Nanobody design against a Flavobacteriales 4a-hydroxytetrahydrobiopterin dehydratase

The starting design was a nanobody that lay with its CDR3 along a strand of the target, a 4a-hydroxytetrahydrobiopterin dehydratase from Flavobacteriales, and its CDR2 against a neighbouring loop. Every structure and outcome described here was computed, and none was measured.

Target sequence, possibly one domain of the protein: MNTHGLNKSLKNLKYNWKIIDNKIQIKVEFKDFVTAFEFMQEISKECIRINHHPNWTNSYNKLKISLFTHDLQKITDLDFKLAKIIDHKLSEYKI

Starting nanobody: QVQLVESGGGSVQAGGSLRLSCAASGYLSNLAQVAWFRQAPGKGDERVAVIYNNVDEINYADSVKGRFTISQDNAKNTVYLQMNSLKPEDTALYYCASRSYESEFLTLNNWGQGTQVTVSS

Structure prediction before any mutation:
Amino acid sequence: MNTHGLNKSLKNLKYNWKIIDNKIQIKVEFKDFVTAFEFMQEISKECIRINHHPNWTNSYNKLKISLFTHDLQKITDLDFKLAKIIDHKLSEYKI
Amino acid sequence: QVQLVESGGGSVQAGGSLRLSCAASGYLSNLAQVAWFRQAPGKGDERVAVIYNNVDEINYADSVKGRFTISQDNAKNTVYLQMNSLKPEDTALYYCASRSYESEFLTLNNWGQGTQVTVSS
């Protein structure tokens, strides 16, 4: 996917995902740890279903999510598919 | 830093209407998300309406869908909540919140103080 395709796909996402180190990334701040962990649990179910997983870091109420397709060493449509699932789930939270 | 100031609250009989305003101290065009929340006595906060400006999307809580309408006027830097067919259970402190495009973390980081709405039977 070239730079124009990546920018178009980013604009179709609900939240402000960024390209950082050739990955698409979002940083989220939840109300508390319980909320952040519940969100991660819900996303994990979707990750299993589509067989695609994020690289993510959680510190208390903060969660950094980075999406990348390691087998292909680039951002792919599967990364954007998971990003849309994440956006949809995030919209159900009071953030 | 954007400040948000709500107005238009008051008392109304069931079935009535009110229009709330949320005036922003800066440009609405800098805000990626603006939402209306309410807090009823003894209850947690409920997000009743939200505008996502980056994707031109509006969502409502099921409890208010079809009765409340969120809108914004960029020229006046004001977000509105039109509340129709009001019920006693709509009684709450209503406040707006926003997120700018420039925020490092996805969170609502600007909150208004709120305006009281009371709906009597």

Residues are numbered sequentially along each chain, without an antibody numbering scheme. In CDR3, Leu106 paired its backbone with target Lys27 and Glu29 and set its side chain among Tyr15, Val28, Leu90 and Ile95. Binder Phe105 lay across the same strand, Glu104 formed a salt bridge with target Lys27, and Arg99 and Leu108 rested on target Tyr15 and Ile95 respectively. CDR2 residues Tyr52, Asn54, Val55 and Glu57 held the target loop from Leu13 to Tyr15, while Gln33 of CDR1 and framework residues Phe37, Asp45 and Arg47 met the target's C-terminal end. Each trial edited the parent sequence, meaning the best design up to that point.

Trial 1, T107K in CDR3, was predicted to improve binding. Threonine had only grazed target Glu29 and Ile95, whereas lysine lay against Glu29 and formed a salt bridge with it. The longer reach and complementary charge probably explained the gain, and the edit entered the parent sequence.

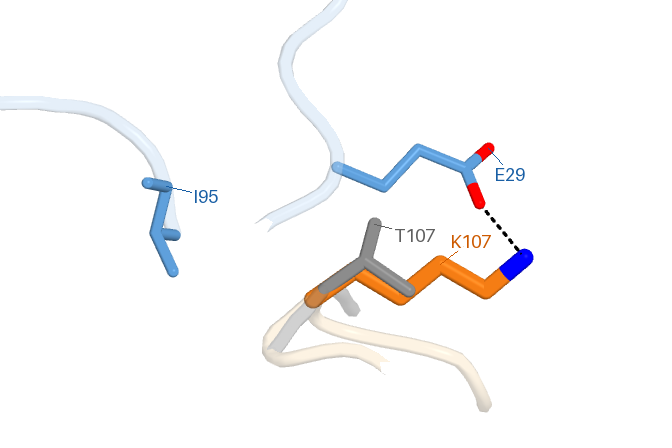
T107K beside target Glu29 and Ile95, with the old side chain gray, the new one orange and target residues blue. Dashes in these pictures mark polar contacts in a single prediction; the description keeps to bonds found in a majority of the models.

In trial 2, E102D in CDR3 left computed binding about the same. Neither acid made steady contact with the target, so shortening the side chain apparently mattered little. The parent sequence kept Glu102.

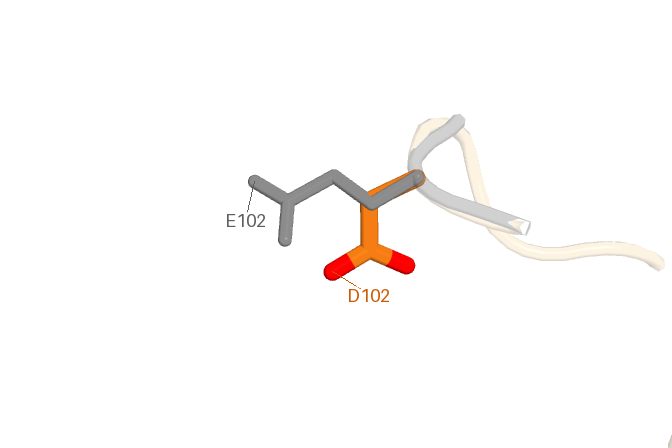
E102D, with no target residue near enough to draw.

Trial 3 combined Y101L and F105Q in CDR3 and was predicted to weaken binding greatly. Tyr101 had just brushed target Asn16, while Phe105 had covered Lys27, Val28, Glu29 and Lys62. The variant could not be placed reliably on the target. Losing the phenyl ring seemed the likelier cause, but the pair did not separate the two effects.

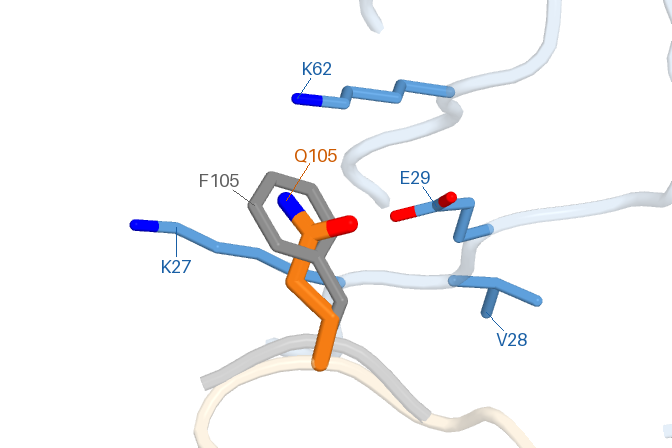
F105Q with target Lys27, Val28, Glu29 and Lys62.

With F105K alone, trial 4 was far less likely to bind, by the model, and again no dependable pose emerged. A flat ring can lie across the aliphatic stems of charged target residues such as Lys27 and Lys62. Lysine offered no such face, and its charge may have added repulsion.

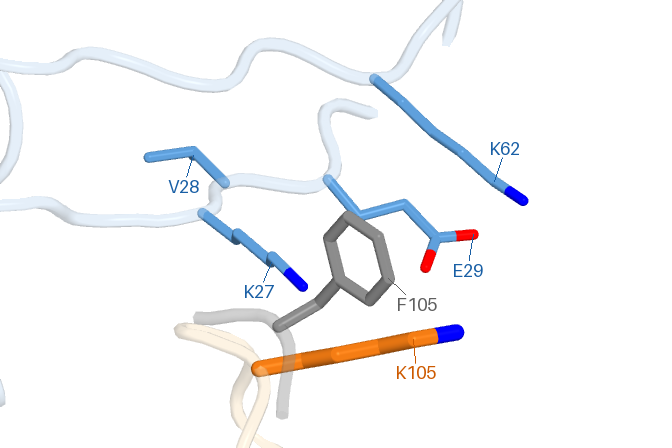
F105K with target Lys27, Val28, Glu29 and Lys62.

Trial 5, K107Y, was predicted to destabilize the complex severely. The variant had no trustworthy pose. Tyrosine could not reproduce the salt bridge to target Glu29, and since uncharged threonine had been tolerated here, the ring's bulk probably contributed too.

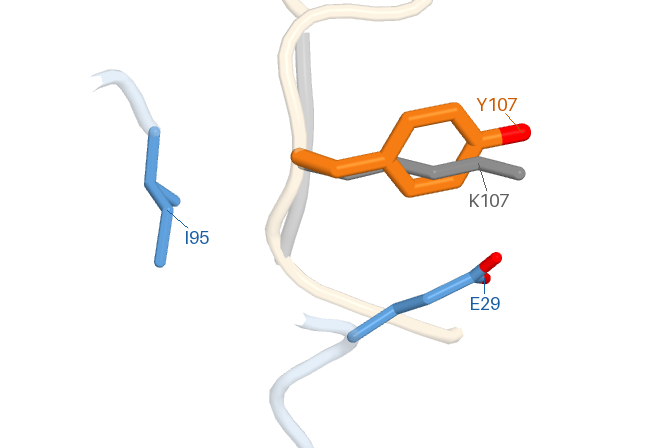
K107Y near target Glu29 and Ile95.

Computed binding fell steeply in trial 6, with Q33W in CDR1. Glutamine had hydrogen-bonded to the backbone of target Ile95, the last residue of the chain. With tryptophan the binding mode became uncertain, perhaps because a rigid indole could not stand in for a flexible amide.

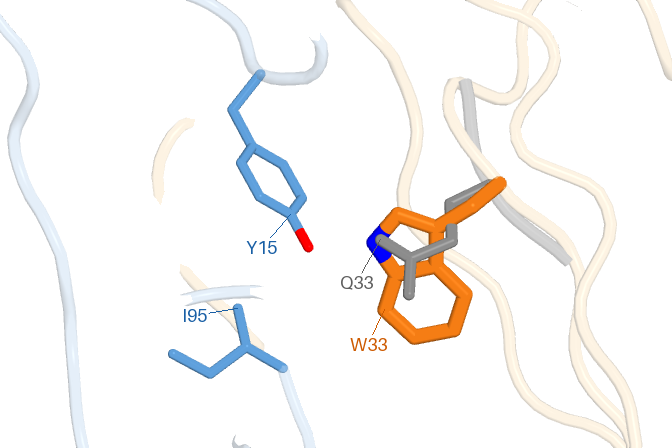
Q33W laid onto the earlier design's pose, with target Tyr15 and Ile95.

Trial 7 made Q33M, which was predicted to impair binding greatly. Methionine is close to glutamine in size, yet it merely skimmed target Ile95 and the hydrogen bond was gone. Taken with the tryptophan result, this suggested that the amide itself mattered.

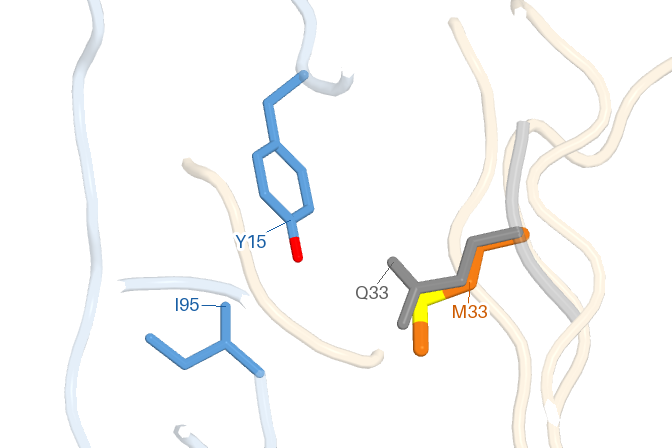
Q33M with target Tyr15 and Ile95.

N54D in CDR2 made the trial 8 design much less likely to bind, by the model. Asparagine had hydrogen-bonded to the backbone of target Leu13 and Lys14, and the variant had no well-defined placement. Aspartate keeps the shape but exchanges a hydrogen-bond donor for a negative charge, which would plausibly sit badly against backbone carbonyls.

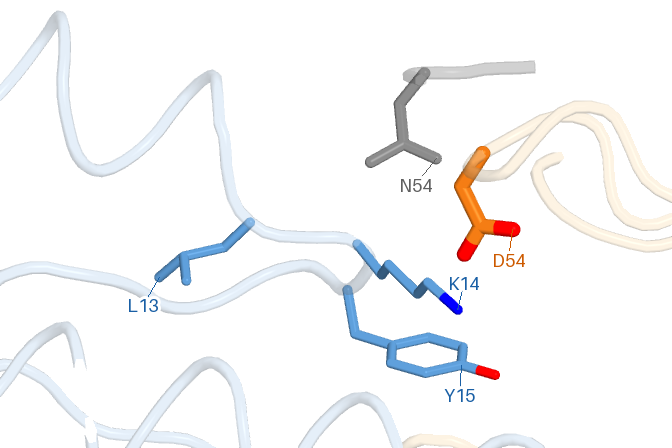
N54D beside target Leu13, Lys14 and Tyr15.

Trial 9, L106Y in CDR3, was predicted to weaken binding drastically. Leucine had nestled among target Tyr15, Val28 and Ile95 while its backbone paired with the strand. No convincing pose was found with tyrosine, which may have been too large and polar for this hydrophobic pocket.

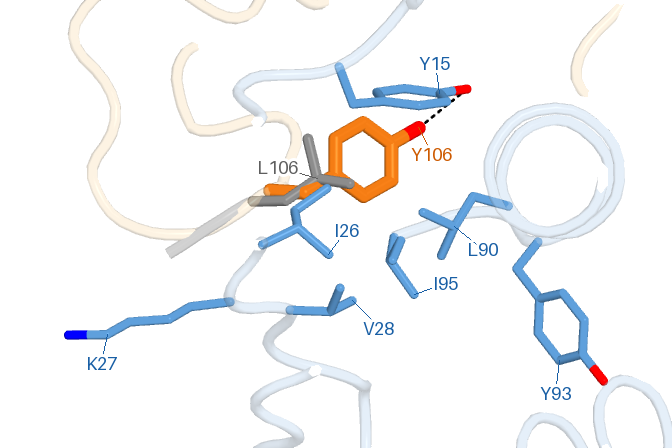
L106Y among target residues including Tyr15, Val28, Leu90 and Ile95.

Trial 10 paired R99Q with L108T in CDR3, and computed binding dropped sharply. Gln99 stayed against target Tyr15 and added hydrogen bonds to it and to the Leu90 backbone. Thr108 stayed against Ile95 and bonded to the Glu29 backbone. However, the pose shifted. Binder Ala32, Tyr52 and Tyr101 found new contacts, but the hydrogen bonds from Gln33 to target Ile95, Asp45 to Lys94 and Tyr52 to Tyr15 were lost. The new bonds apparently did not make up for the old arrangement, though neither edit could be blamed alone.

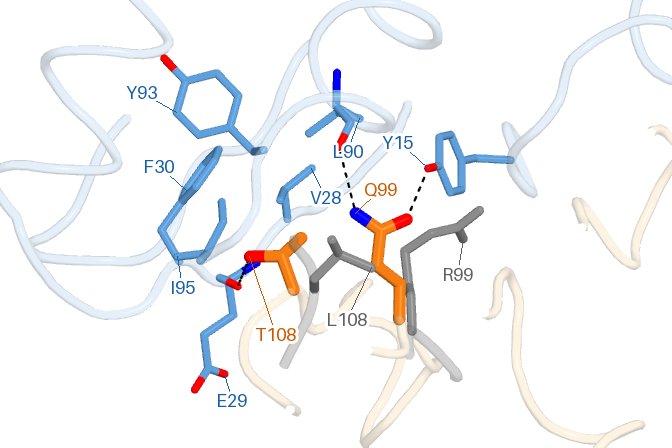
R99Q and L108T, with the old binder laid onto the new pose, near target residues including Tyr15, Glu29, Leu90 and Ile95.

In trial 11, K107H was predicted to impair binding. Histidine still lay against target Glu29 but formed no salt bridge, and binder Asp45 lost its backbone hydrogen bond to Lys94. Histidine is mostly neutral at physiological pH, so this again pointed to the value of lysine's charge.

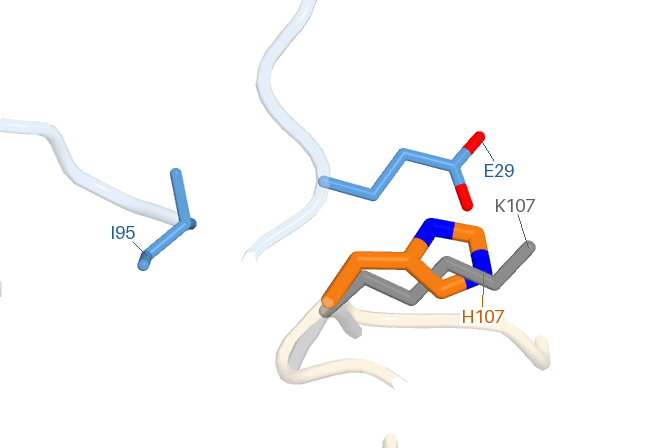
K107H near target Glu29 and Ile95.

Trial 12, R99T, was predicted to strengthen binding. Arginine had leaned on target Tyr15, whereas threonine made no lasting contact. Elsewhere, binder Arg47 settled against target Lys94 as Phe37 and Asp45 let go of it, Val55 reached Leu13, and Asn54 exchanged a backbone hydrogen bond to Lys14 for one to Leu10. These trades did not clearly explain the gain, although a smaller residue may have given the loops room to settle. The edit was carried forward.

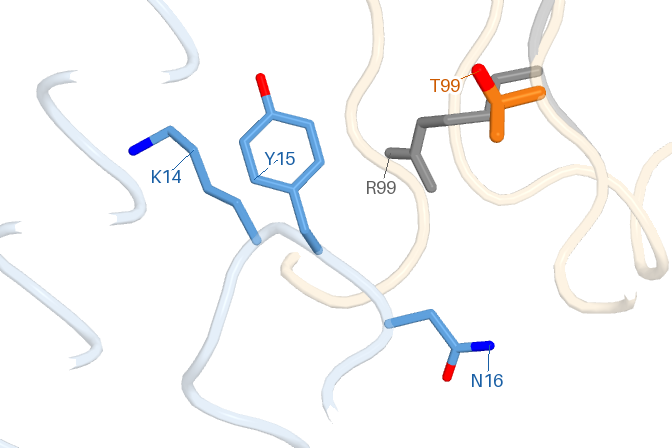
R99T with target Lys14, Tyr15 and Asn16.

F105I, in trial 13, was predicted to destabilize the complex markedly. Isoleucine touched the same target residues as phenylalanine, Lys27, Val28, Glu29 and Lys62, so the contacts alone did not account for the loss. Alongside the earlier substitutions, it suggested that a broad, flat ring mattered beyond simple hydrophobicity.

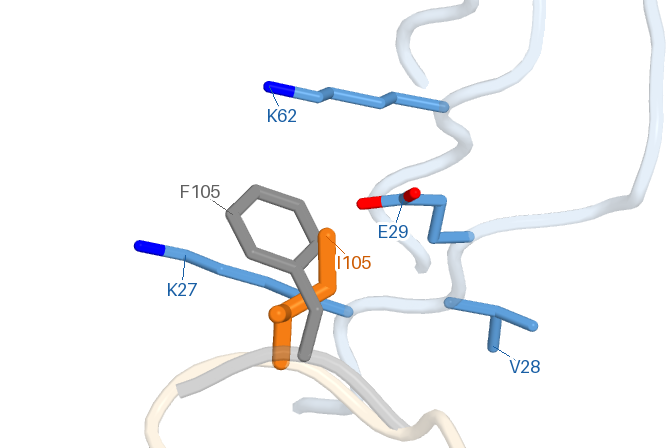
F105I with target Lys27, Val28, Glu29 and Lys62.

Trial 14 joined N54S in CDR2 with S103R in CDR3 and was far less likely to bind, by the model. Asn54 had been bonding to the backbone of target Leu10 and Leu13, and Ser103 had lightly touched Lys18. The variant's position was unresolved. Serine may have been too short, or arginine repelled by Lys18, or both.

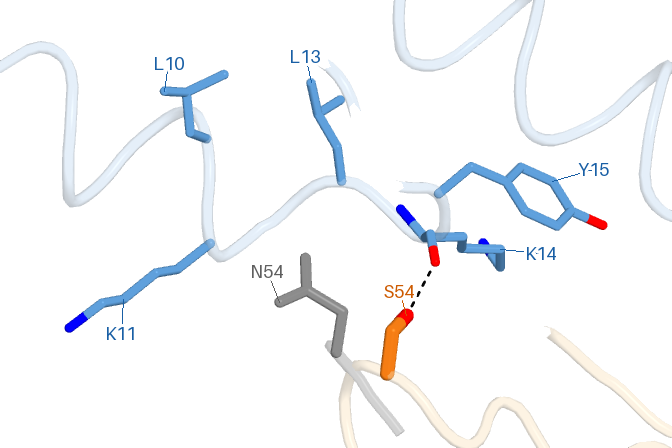
N54S beside target Leu10, Lys11, Leu13, Lys14 and Tyr15.

Trial 15 applied E102D to the updated parent sequence, with essentially no change in predicted binding. Position 102 stayed clear of the target both before and after. Neighbouring Ser103 gained a backbone hydrogen bond to target Asn16, without evident benefit, and the edit was not kept.

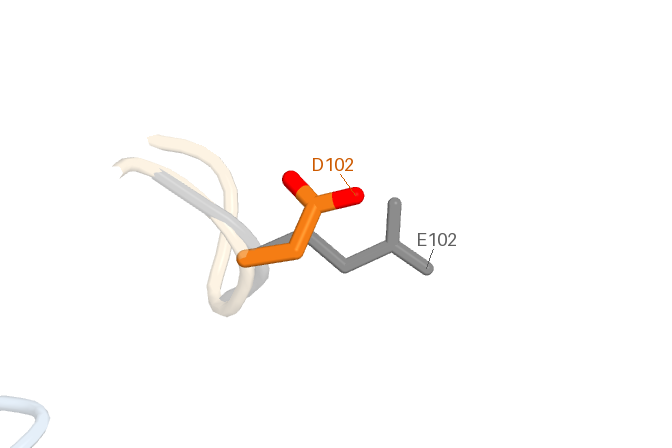
E102D, with no target residue within drawing range.

In trial 16, I58T in CDR2 and N109D in CDR3 together were predicted to stabilize the complex. Neither position held a steady target contact before or after. Binder Ser103 gained backbone hydrogen bonds to target Asn16 and Lys18, and Leu106 reached Ile26, while the bonds from Asn54 to Leu10 and Tyr101 to Asn16 disappeared. The effect was presumably indirect, perhaps through the seating of CDR3, and could not be assigned to either edit. Both joined the parent sequence.

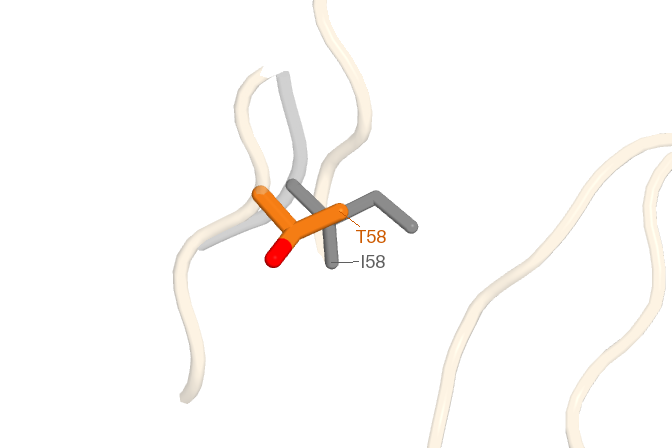
I58T, with no target residue close enough to show.

Trial 17, Y101N with L106I, brought computed binding down a long way. Asn101 made a backbone hydrogen bond to target Asn16 but gave up tyrosine's packing against Tyr15 and Asn16. Ile106 kept the strand pairing but no longer reached Val28 or Leu90, suggesting that its branching fitted the pocket less well. Binder Tyr52, Asn54 and Ser103 also lost contacts with Tyr15, Lys11 and Asn16 respectively. Either edit could have been responsible.

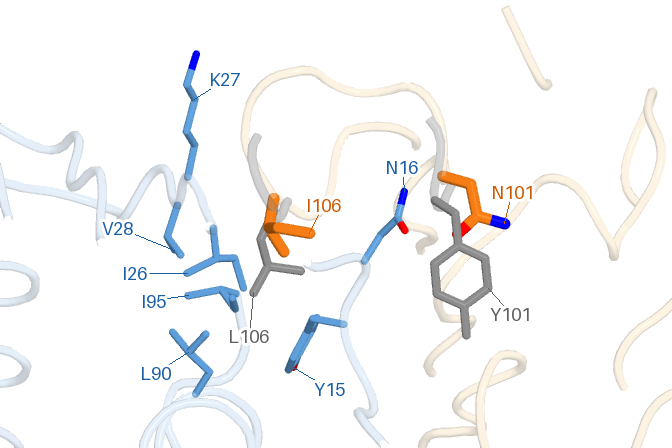
L106I and Y101N among target residues including Tyr15, Asn16, Val28 and Leu90.

A32T in CDR1 and S103E in CDR3, tested in trial 18, were predicted to weaken binding greatly. Alanine had sat against target Tyr15, while threonine only brushed Lys14 and Asn16. Glu103 kept serine's backbone bond to Asn16 but not the one to Lys18, and binder Leu106 drew away from Ile26 and Leu90. One or both larger side chains may have disturbed a close fit.

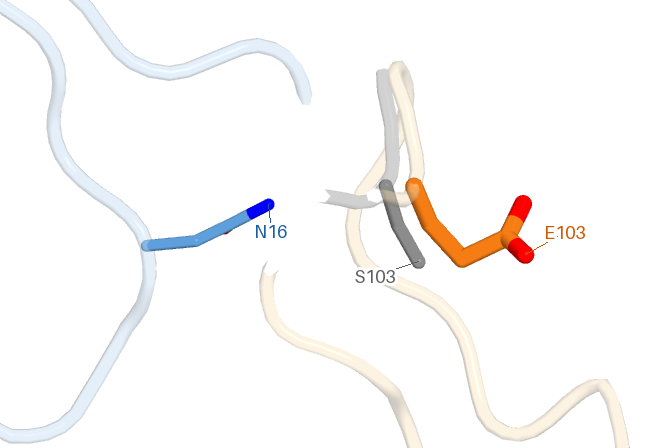
S103E next to target Asn16.

Trial 19 returned to E102D, and computed binding was about level with that of the parent sequence. Either acid made only glancing contact with target Lys18, so side-chain length again seemed unimportant. Glu102 was retained.

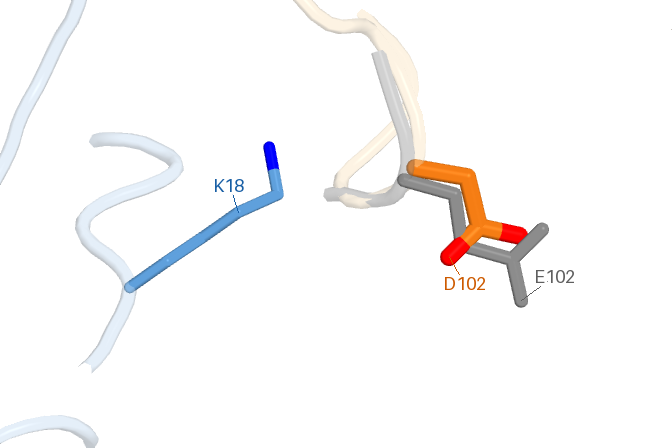
E102D near target Lys18.

The best design overall came from trial 16 and carried I58T, R99T, T107K and N109D. It was far more likely to bind than the starting design, by the model, although confidence in its predicted interface was only moderate.

Final nanobody: QVQLVESGGGSVQAGGSLRLSCAASGYLSNLAQVAWFRQAPGKGDERVAVIYNNVDETNYADSVKGRFTISQDNAKNTVYLQMNSLKPEDTALYYCASTSYESEFLKLDNWGQGTQVTVSS

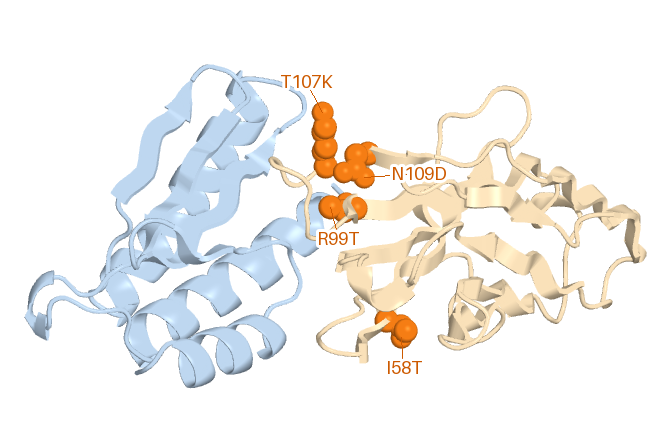
The whole final complex, with the target pale blue, the binder pale orange and side chains that differ from the start as orange spheres.

On this target, the predictions favored a CDR3 paired with the strand from Lys27 to Glu29. On the binder, that meant phenylalanine at 105 lying across the strand, leucine at 106 filling the pocket of target Tyr15, Ile26, Val28, Leu90 and Ile95, and lysine at 107 facing target Glu29. They also favored the amides of binder Gln33 and Asn54 against exposed target backbone, and threonine over arginine at 99. The salt bridges from binder Glu57 to target Lys14 and Glu104 to Lys27, and the contact of Tyr52 with Tyr15, persisted but were never tested directly. Paired edits gave weaker support for keeping Ala32 and Ser103 small, retaining Tyr101 and Leu108, and including Thr58 with Asp109. Position 102 accepted either acid.

The predictions argued against lysine or isoleucine at 105, tyrosine at 106, tyrosine or histidine at 107, and replacing the amide at 33 or 54. They also gave no reason to value a new hydrogen bond when it came at the cost of established packing or pose.